# Side-chain changes in a minibinder against an AHH domain-containing protein

Target, an AHH domain-containing protein from Cystobacterineae (possibly a single domain of it): MDAEGPEHHIATDKWTDATHSGGPWTPKFQRIFDRAGMSLNDPANKVRVKGHQGPHPQAYHERIYERLDEATKGCSSIQQCQKVLTAELQRLAKLLSTEGSSLNKLVTRSP

Starting minibinder, 78 residues: MSRKEQRAYLSRAIAKIGRGELSTDEMAASLVVATLQEIDDRKRGVRPSPARKYAYRELMKRLRVLVAEDERALGLAQ

The two are predicted to dock like this:
């Protein structure tokens, strides 16, 4: 049942020490997830993408960060932050898993 | 792809943005090219040129527009 492709992190957990592509990205994501009391390994942060190609370009990580930051900058409690972060991750998951969408194309092209 | 080919590719992409003609495929390919050039420049110790910075900013603007269009088409808009 893997016709939909392997699972991938929406907010990356693989750029902890690199300044590559405007990063490191994982500490930025970790700060957002900490506010929501969520792990980067949370199922909400994973999506299956048919034809996934890694590693992703800087623009992918930057766009994900922009979306998650905007969704969570106004939340004030862990429960509120978890709700808005999860909702945004669901929208991003739908975009990433939709063949031909802009985000899908960023993660299904070879570098 | 050589550095010369990368520059030409990005220059054509920017011209297409100005004419409203850059497709989603072309936007994605251009952002990959820009990333490859950044990686190569970092390996060589070369600072990013103003032209490359400009190209990246314009491509990000296009990406934001296209993502918003995708969301509307999928009924995901807030």
């Amino acid at each position: 049942m893997d016709a939909e492709g392997p699972e991938h992190h929406i907010a990356t957990d693989k750029w902890t020490d690199a300044t590559h592509s405007g990063g490191p990205w994982t500490p930025k994501f970790q700060r957002i997830f900490d506010r929501a009391g969520m792990s980067l390994n949370d199922p909400a942060n994973k999506v299956r993408v048919k034809g996934h190609q890694g590693p992703h370009p800087q623009a992918y990580h930057e766009r994900i960060y922009e979306r998650l930051d905007e969704a969570t900058k106004g939340c004030s409690s862990i429960q509120q932050c978890q709700k808005v972060l999860t909702a945004e991750l669901q929208r991003l998951a739908k975009l990433l898993s939709t063949e031909g969408s802009s985000l899908n194309k960023l993660v299904t092209r070879s570098p | 792809m050589s550095r010369k080919e990368q520059r030409a590719y990005l220059s054509r992409a920017i011209a297409k943005i100005g004419r409203g003609e850059l497709s989603t495929d072309e936007m994605a390919a251009s952002l990959v090219v820009a990333t490859l050039q950044e990686i190569d420049d970092r390996k060589r110790g070369v600072r990013p040129s103003p032209a490359r910075k400009y190209a990246y900013r314009e491509l990000m603007k296009r990406l934001r527009v296209l993502v918003a269009e995708d969301e509307r088409a999928l009924g995901l808009a807030q």

The site is a mostly helical surface edged by loops. The binder's second helix runs from target Ser102 and Lys105 toward Pro57. Its third helix crosses target Ala59, Glu62, Arg63 and Arg67 and ends near Leu95.

All structures and binding outcomes here come from computation, not experiment. Each mutant is compared with the template, the best design so far, which is initially the starting sequence.

## 1. Ile39Thr + Leu63Phe + Leu76Ala

Binder Ile39 grazes target His20, Leu63 rests on target Arg63 and Leu106, and Leu76, in the tail, lies against target Arg91, Lys94 and Leu95. The changes are expected to make little difference, so the template stays. Phe63 additionally reaches target Ala59, Ser102 and Leu103, while Thr39 and Ala76 make no lasting contact. Gains in the middle may offset losses at the edges.

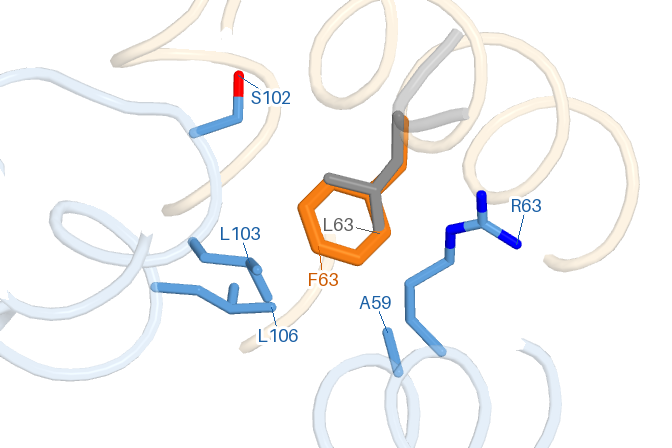
Leu63Phe with target Ala59, Arg63, Ser102, Leu103 and Leu106, showing the old side chain in gray, the new in orange and the target in blue. The close-ups each come from a single predicted structure, whose polar contacts are dashed; the text goes by what most predictions agree on, which may be fewer bonds.

## 2. Asp25Tyr + Leu36Met + Leu74His

Binder Asp25 forms salt bridges with target Lys105 and Arg109, Leu36 touches target Pro111, and Leu74 meets target Thr98. This mutant is expected neither to help nor to hurt and is set aside. Tyr25 lies along target Arg109, Ser110 and Pro111, Met36 disengages, and His74 keeps the old contact. Aromatic packing may compensate for the lost charge pairs.

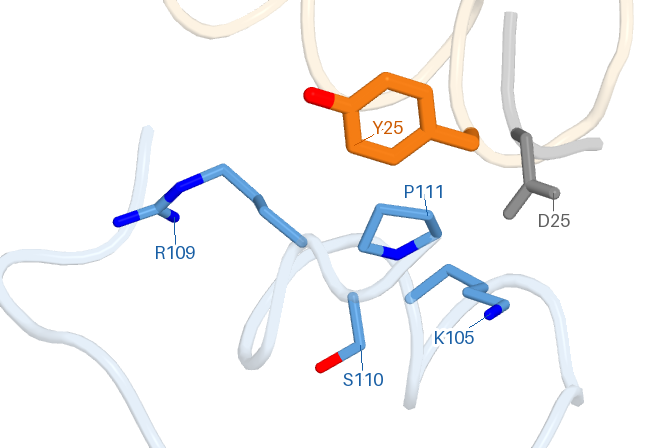
Asp25Tyr with target Lys105, Arg109, Ser110 and Pro111.

## 3. Met27Ala + Leu66Phe + Asp70Glu

These binder residues surround target Ser102: Met27 packs against it, Leu66 brushes it, and Asp70 hydrogen-bonds to its backbone and side chain. The combination is expected to hurt severely. No reliable binding arrangement emerges, so new contacts cannot be assigned. The longer glutamate may misplace the hydrogen bonds, or phenylalanine may crowd them.

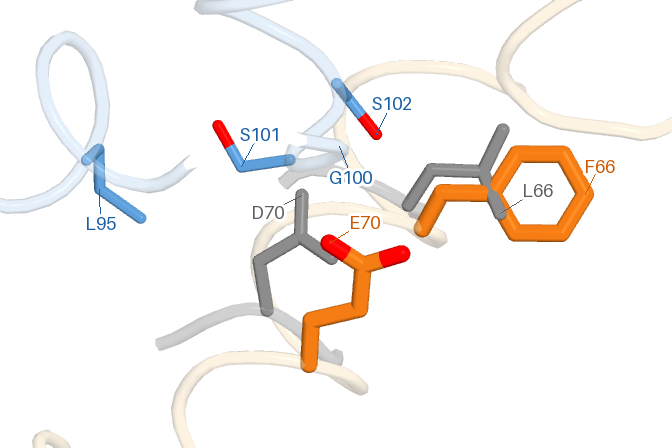
Asp70Glu + Leu66Phe overlaid on the template's pose, with target Leu95, Gly100, Ser101 and Ser102.

## 4. Ala29His + Arg64His + Gln78Met

Binder Ala29 skims target Arg109, and Gln78 touches target Arg91. Binder Arg64 pairs with target Glu66 while lying against the like-charged target Arg63. These changes are expected to hurt. His64 hydrogen-bonds to target Arg63 but gives up the salt bridge, Met78 keeps its partner, and His29 finds none. Binder Asp25 also loses its bridge to target Arg109. Reduced charge pairing may contribute, though no change is isolated.

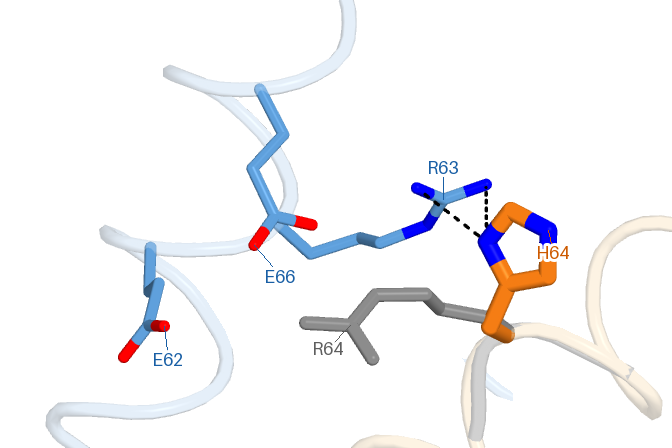
Arg64His with target Glu62, Arg63 and Glu66.

## 5. Leu31Val + Leu66Phe + Asp70Ser

Binder Leu31 sits against target Ala59 and Leu106, while Leu66 borders the hydrogen bonds from Asp70 to target Ser102. The set is expected to hurt greatly, and the binder cannot be placed with confidence. Valine and serine may be too short to preserve the old contacts. As in mutant 3, losing Asp70 cannot be separated from adding Phe66.

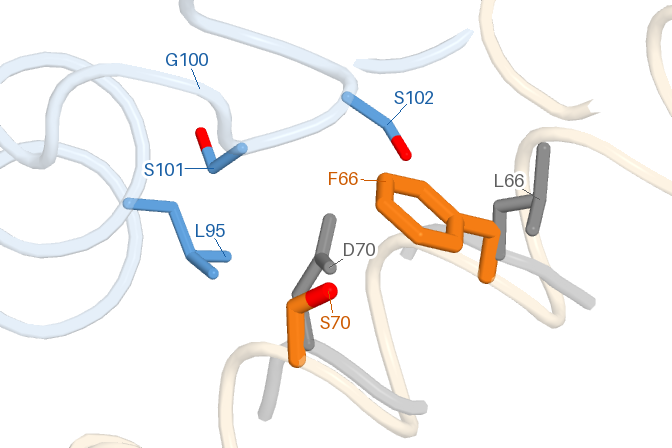
Asp70Ser + Leu66Phe overlaid on the template's pose, with target Leu95, Gly100, Ser101 and Ser102.

## 6. Leu63Ile + Arg64Lys + Leu76Ala

Binder Leu63 and Arg64 both lean on target Arg63, Arg64 also pairs with target Glu66, and Leu76 covers target Arg91, Lys94 and Leu95. The mutant is expected to hurt badly and gives no trustworthy complex. Leu76Ala is tolerated in mutant 1, so isoleucine's branching near the backbone or lysine's shorter reach may matter, unless Phe63 masks the alanine's cost there.

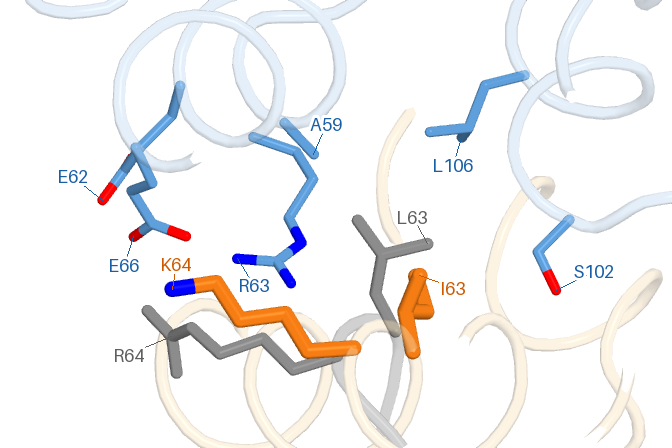
Arg64Lys + Leu63Ile overlaid on the template's pose, with target residues including Arg63, Glu66 and Leu106.

## 7. Asp40Ser + Arg64Leu + Val67Glu

Binder Asp40 has no stable target contact, Arg64 bridges to target Glu66, and Val67, on the third helix, touches target Leu103. Together the changes are expected to help, and all three enter the template.

Glu67 forms salt bridges with target Arg63 and Arg67. Leu64 loses the bridge to target Glu66 but still packs against target Arg63, now without repulsion, and Ser40 stays off the interface. An acid beside the target's arginines is the likeliest benefit, although it is not tested alone.

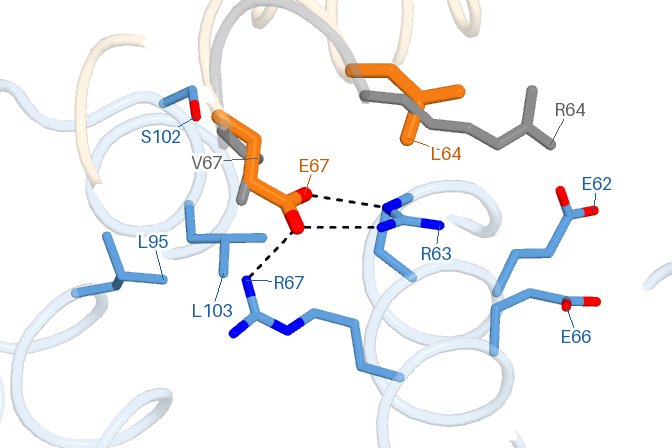
Val67Glu + Arg64Leu with target residues including Arg63, Glu66, Arg67 and Leu103.

## 8. Leu31Pro + Val32Leu + Arg42Gln

On the binder's second helix, Leu31 contacts target Ala59 and Leu106, and Val32 meets target Pro57. Binder Arg42 touches target Thr19 and hydrogen-bonds to the backbone of target Ala18. The changes are expected to hurt severely. The binder shifts, none of the new residues holds a contact, and binder Thr24 and Asp25 lose packing on target Lys105. Proline, lacking a backbone amide hydrogen, probably distorts the helix.

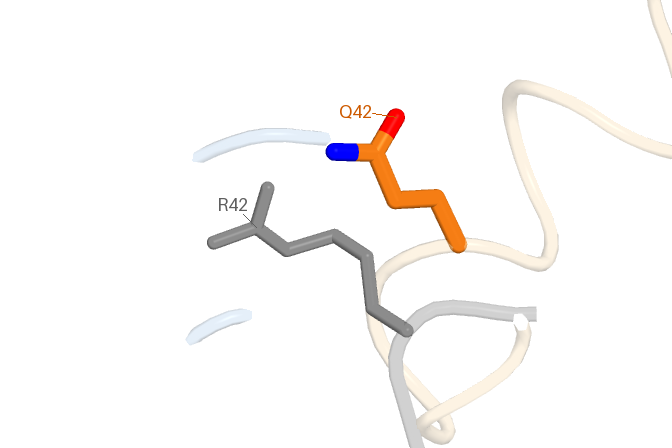
Arg42Gln, with the old binder overlaid on the new pose and no target residue near enough to draw.

## 9. Leu63Trp + Glu67Tyr + Glu71Arg

Binder Leu63 touches target Arg63 and Leu106, Glu67 pairs with target Arg63 and Arg67, and Glu71 also pairs with target Arg67. Replacing them is expected to hurt greatly, leaving the docking unresolved. The mutant removes the acids facing these arginines and adds a positive charge, plausibly turning attraction into repulsion. Tryptophan may also be too bulky here.

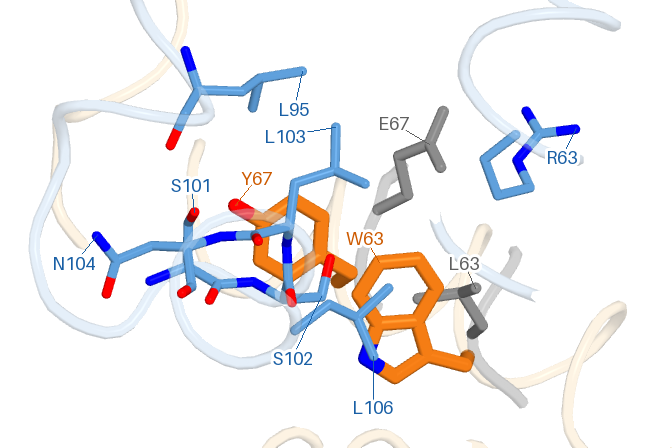
Leu63Trp + Glu67Tyr overlaid on the template's pose, with target residues including Arg63, Leu103 and Leu106.

## 10. Thr24Asn + Ala28Tyr + Val32His

Binder Thr24 rests on target Ser102 and Lys105, Ala28 on target Lys105 and Leu106, and Val32 on target Pro57. The expected effect is neutral, and the template is retained. Tyr28 keeps alanine's partners and His32 adds target Pro111, but Asn24 disengages and binder Asp25 loses its bridge to target Lys105. The larger rings seem to redistribute contact without improving it.

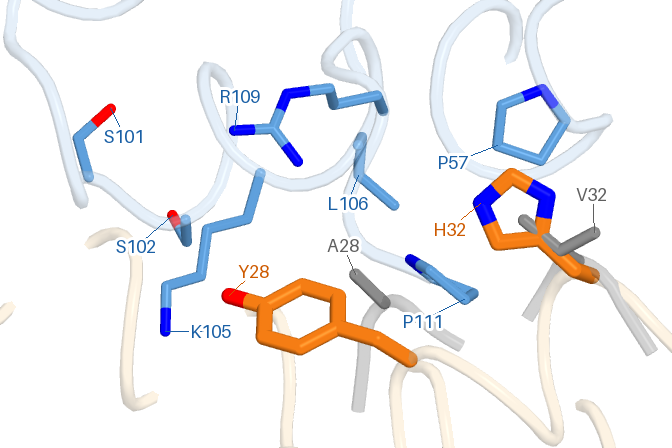
Ala28Tyr + Val32His with target residues including Pro57, Lys105, Leu106 and Pro111.

## 11. Tyr56Phe + Glu67Val + Asp70Glu

Binder Tyr56 hydrogen-bonds to target Glu62 and the Ala59 backbone, Glu67 bridges target Arg63 and Arg67, and Asp70 bonds to target Ser102. This set is expected to hurt badly, with no dependable placement of the binder. Because the starting design docks with Val67, that reversion alone is an unlikely explanation. Removing the tyrosine hydroxyl or lengthening Asp70 probably contributes.

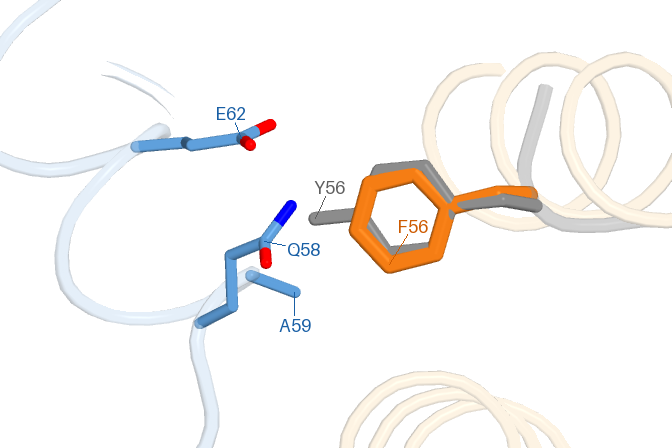
Tyr56Phe overlaid on the template's pose, with target Gln58, Ala59 and Glu62.

## 12. Glu38Asp + Glu67His + Leu74Phe

Binder Glu38 lightly touches target Ser21 and Gln58, Glu67 engages the target arginines, and Leu74 lies on target Lys94 and Thr98. The changes are expected to hurt severely, and the modelled complex is too uncertain to interpret. Histidine, being mostly neutral, is probably a poor substitute for the acid, although the bulk of Phe74 could also interfere.

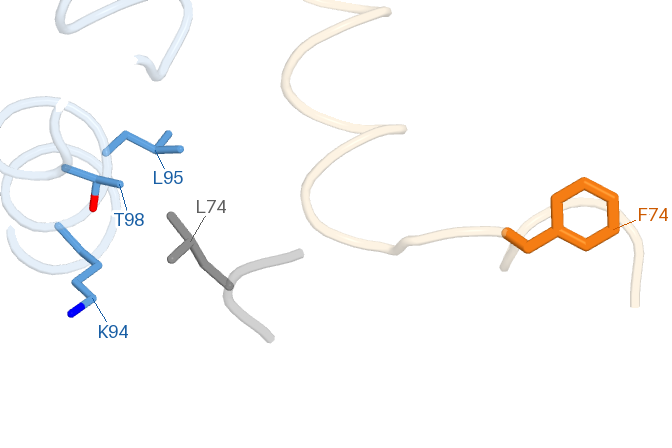
Leu74Phe overlaid on the template's pose, with target Lys94, Leu95 and Thr98.

## 13. Glu38Ala + Glu67Met + Glu71Phe

Binder Glu38 sits at the rim near target Ser21, while Glu67 and Glu71 share target Arg67 as a salt-bridge partner. Making all three nonpolar is expected to hurt greatly. No convincing pose results. Although target Leu95 and Leu103 offer hydrophobic surface nearby, the new side chains would presumably cover the arginines without balancing their charge.

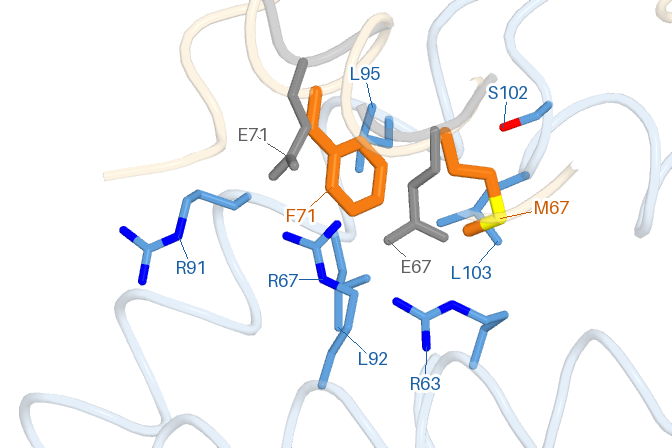
Glu67Met + Glu71Phe overlaid on the template's pose, with target residues including Arg63, Arg67, Leu95 and Leu103.

## 14. Leu31Phe + Glu67Lys + Asp70Glu

Binder Leu31 nestles against target Ala59 and Leu106, Glu67 pairs with target Arg63 and Arg67, and Asp70 holds target Ser102. The mutant is expected to hurt badly, and its contacts cannot be established. Lysine would face like charges, and either other change could disturb a close fit.

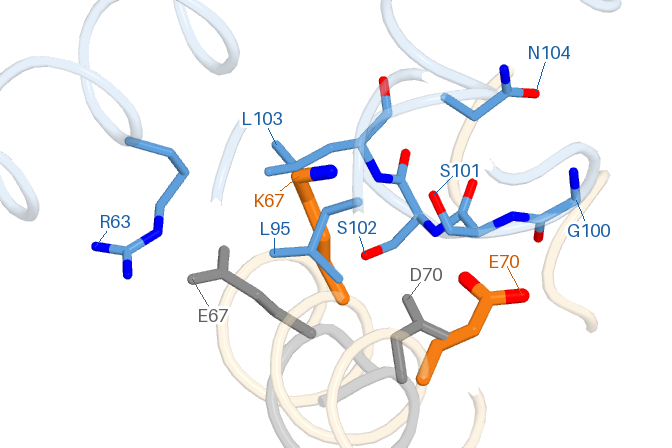
Glu67Lys + Asp70Glu overlaid on the template's pose, with target residues including Arg63, Ser101 and Ser102.

## 15. Arg42Tyr + Leu63Thr + Leu64Trp

Binder Arg42 contacts target Ala18 and Thr19, Leu63 contacts target Arg63 and Leu106, and Leu64 also meets target Arg63. The combination is expected to hurt. Tyr42 trades a backbone hydrogen bond for packing on target His20, and Trp64 extends to target Leu106, but Thr63 only grazes target Ser102. A small polar residue probably leaves this central position underfilled.

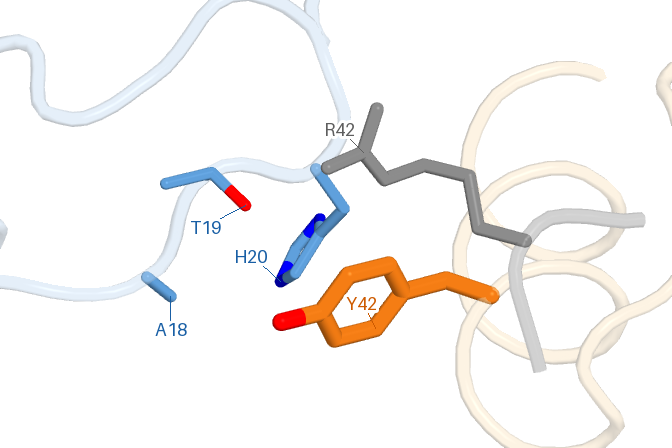
Arg42Tyr with target Ala18, Thr19 and His20.

## 16. Ala29Ile + Glu67Ser + Leu74Trp

Binder Ala29 has no persistent contact, Glu67 bridges the target arginines, and Leu74 touches target Lys94 and Thr98. These changes are expected to hurt severely, and no credible arrangement is found. Serine cannot replace the salt bridges, but the starting design docks without them, so the bulk of Trp74 or Ile29 may add to the damage.

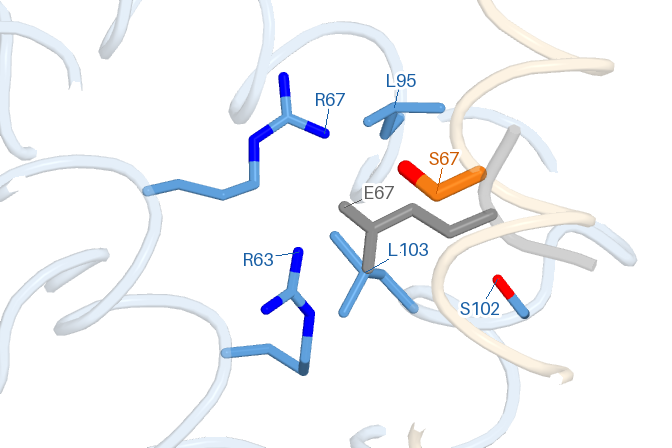
Glu67Ser overlaid on the template's pose, with target Arg63, Arg67, Leu95, Ser102 and Leu103.

## 17. Thr35Trp + Arg52Met + Leu64Arg

Binder Thr35 touches target Pro57 and hydrogen-bonds to the backbone of target Gln58. Binder Arg52 has no steady partner, and Leu64 rests on target Arg63. The changes are expected to help, and all are kept.

Trp35 spreads over target Pro55, His56 and Pro57 and hydrogen-bonds to target Ser21, as binder Glu38 now does too. Arg64 restores the bridge to target Glu66, while Met52 remains off the interface. An indole suits this loop, offering a flat face to the prolines and a hydrogen-bond donor to the serine, though the restored bridge may share the credit.

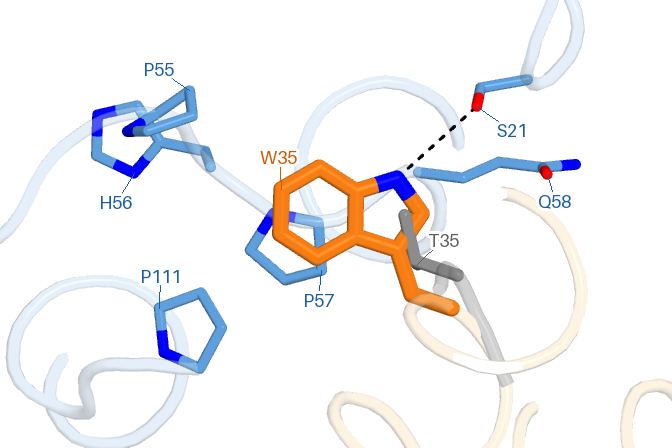
Thr35Trp with target Ser21, Pro55, His56, Pro57, Gln58 and Pro111.

## The final design and what the target favors

Mutant 17 is the best design overall: MSRKEQRAYLSRAIAKIGRGELSTDEMAASLVVAWLQEISDRKRGVRPSPAMKYAYRELMKRLRVLEAEDERALGLAQ

It differs from the start by Thr35Trp + Asp40Ser + Arg52Met + Val67Glu. Together these changes are expected to help greatly, and the interface is predicted with confidence.

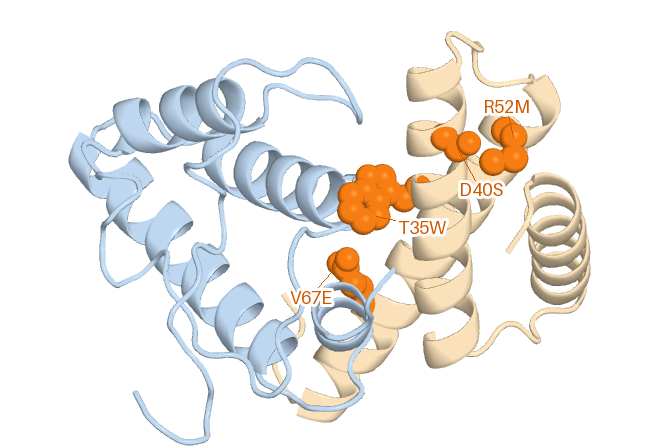
The final complex, with the target in pale blue, the binder in pale orange and side chains that differ from the start as orange spheres.

The predictions favor glutamates at binder positions 67 and 71, facing target Arg63 and Arg67, and tryptophan at 35, against the target loop from Pro55 to Pro57. Between them, binder Leu31, Met60 and Leu63 supply hydrophobic packing around target Ala59, Arg63 and Leu106, with phenylalanine apparently tolerated at binder position 63. The favored design also keeps hydrogen bonds from binder Asp70 to target Ser102 and from binder Tyr56 to target Glu62. Both arginine and leucine at binder position 64 occur in improved mutants, and positions 25, 28 and 32 accept rings without a net predicted gain.

The predictions disfavor removing or reversing the negative charge at binder positions 67 and 71, replacing Asp70 or crowding it from position 66, putting proline at 31, and shrinking Leu63 to a polar residue. Each of these is tested only alongside other changes, so the individual costs remain inferences.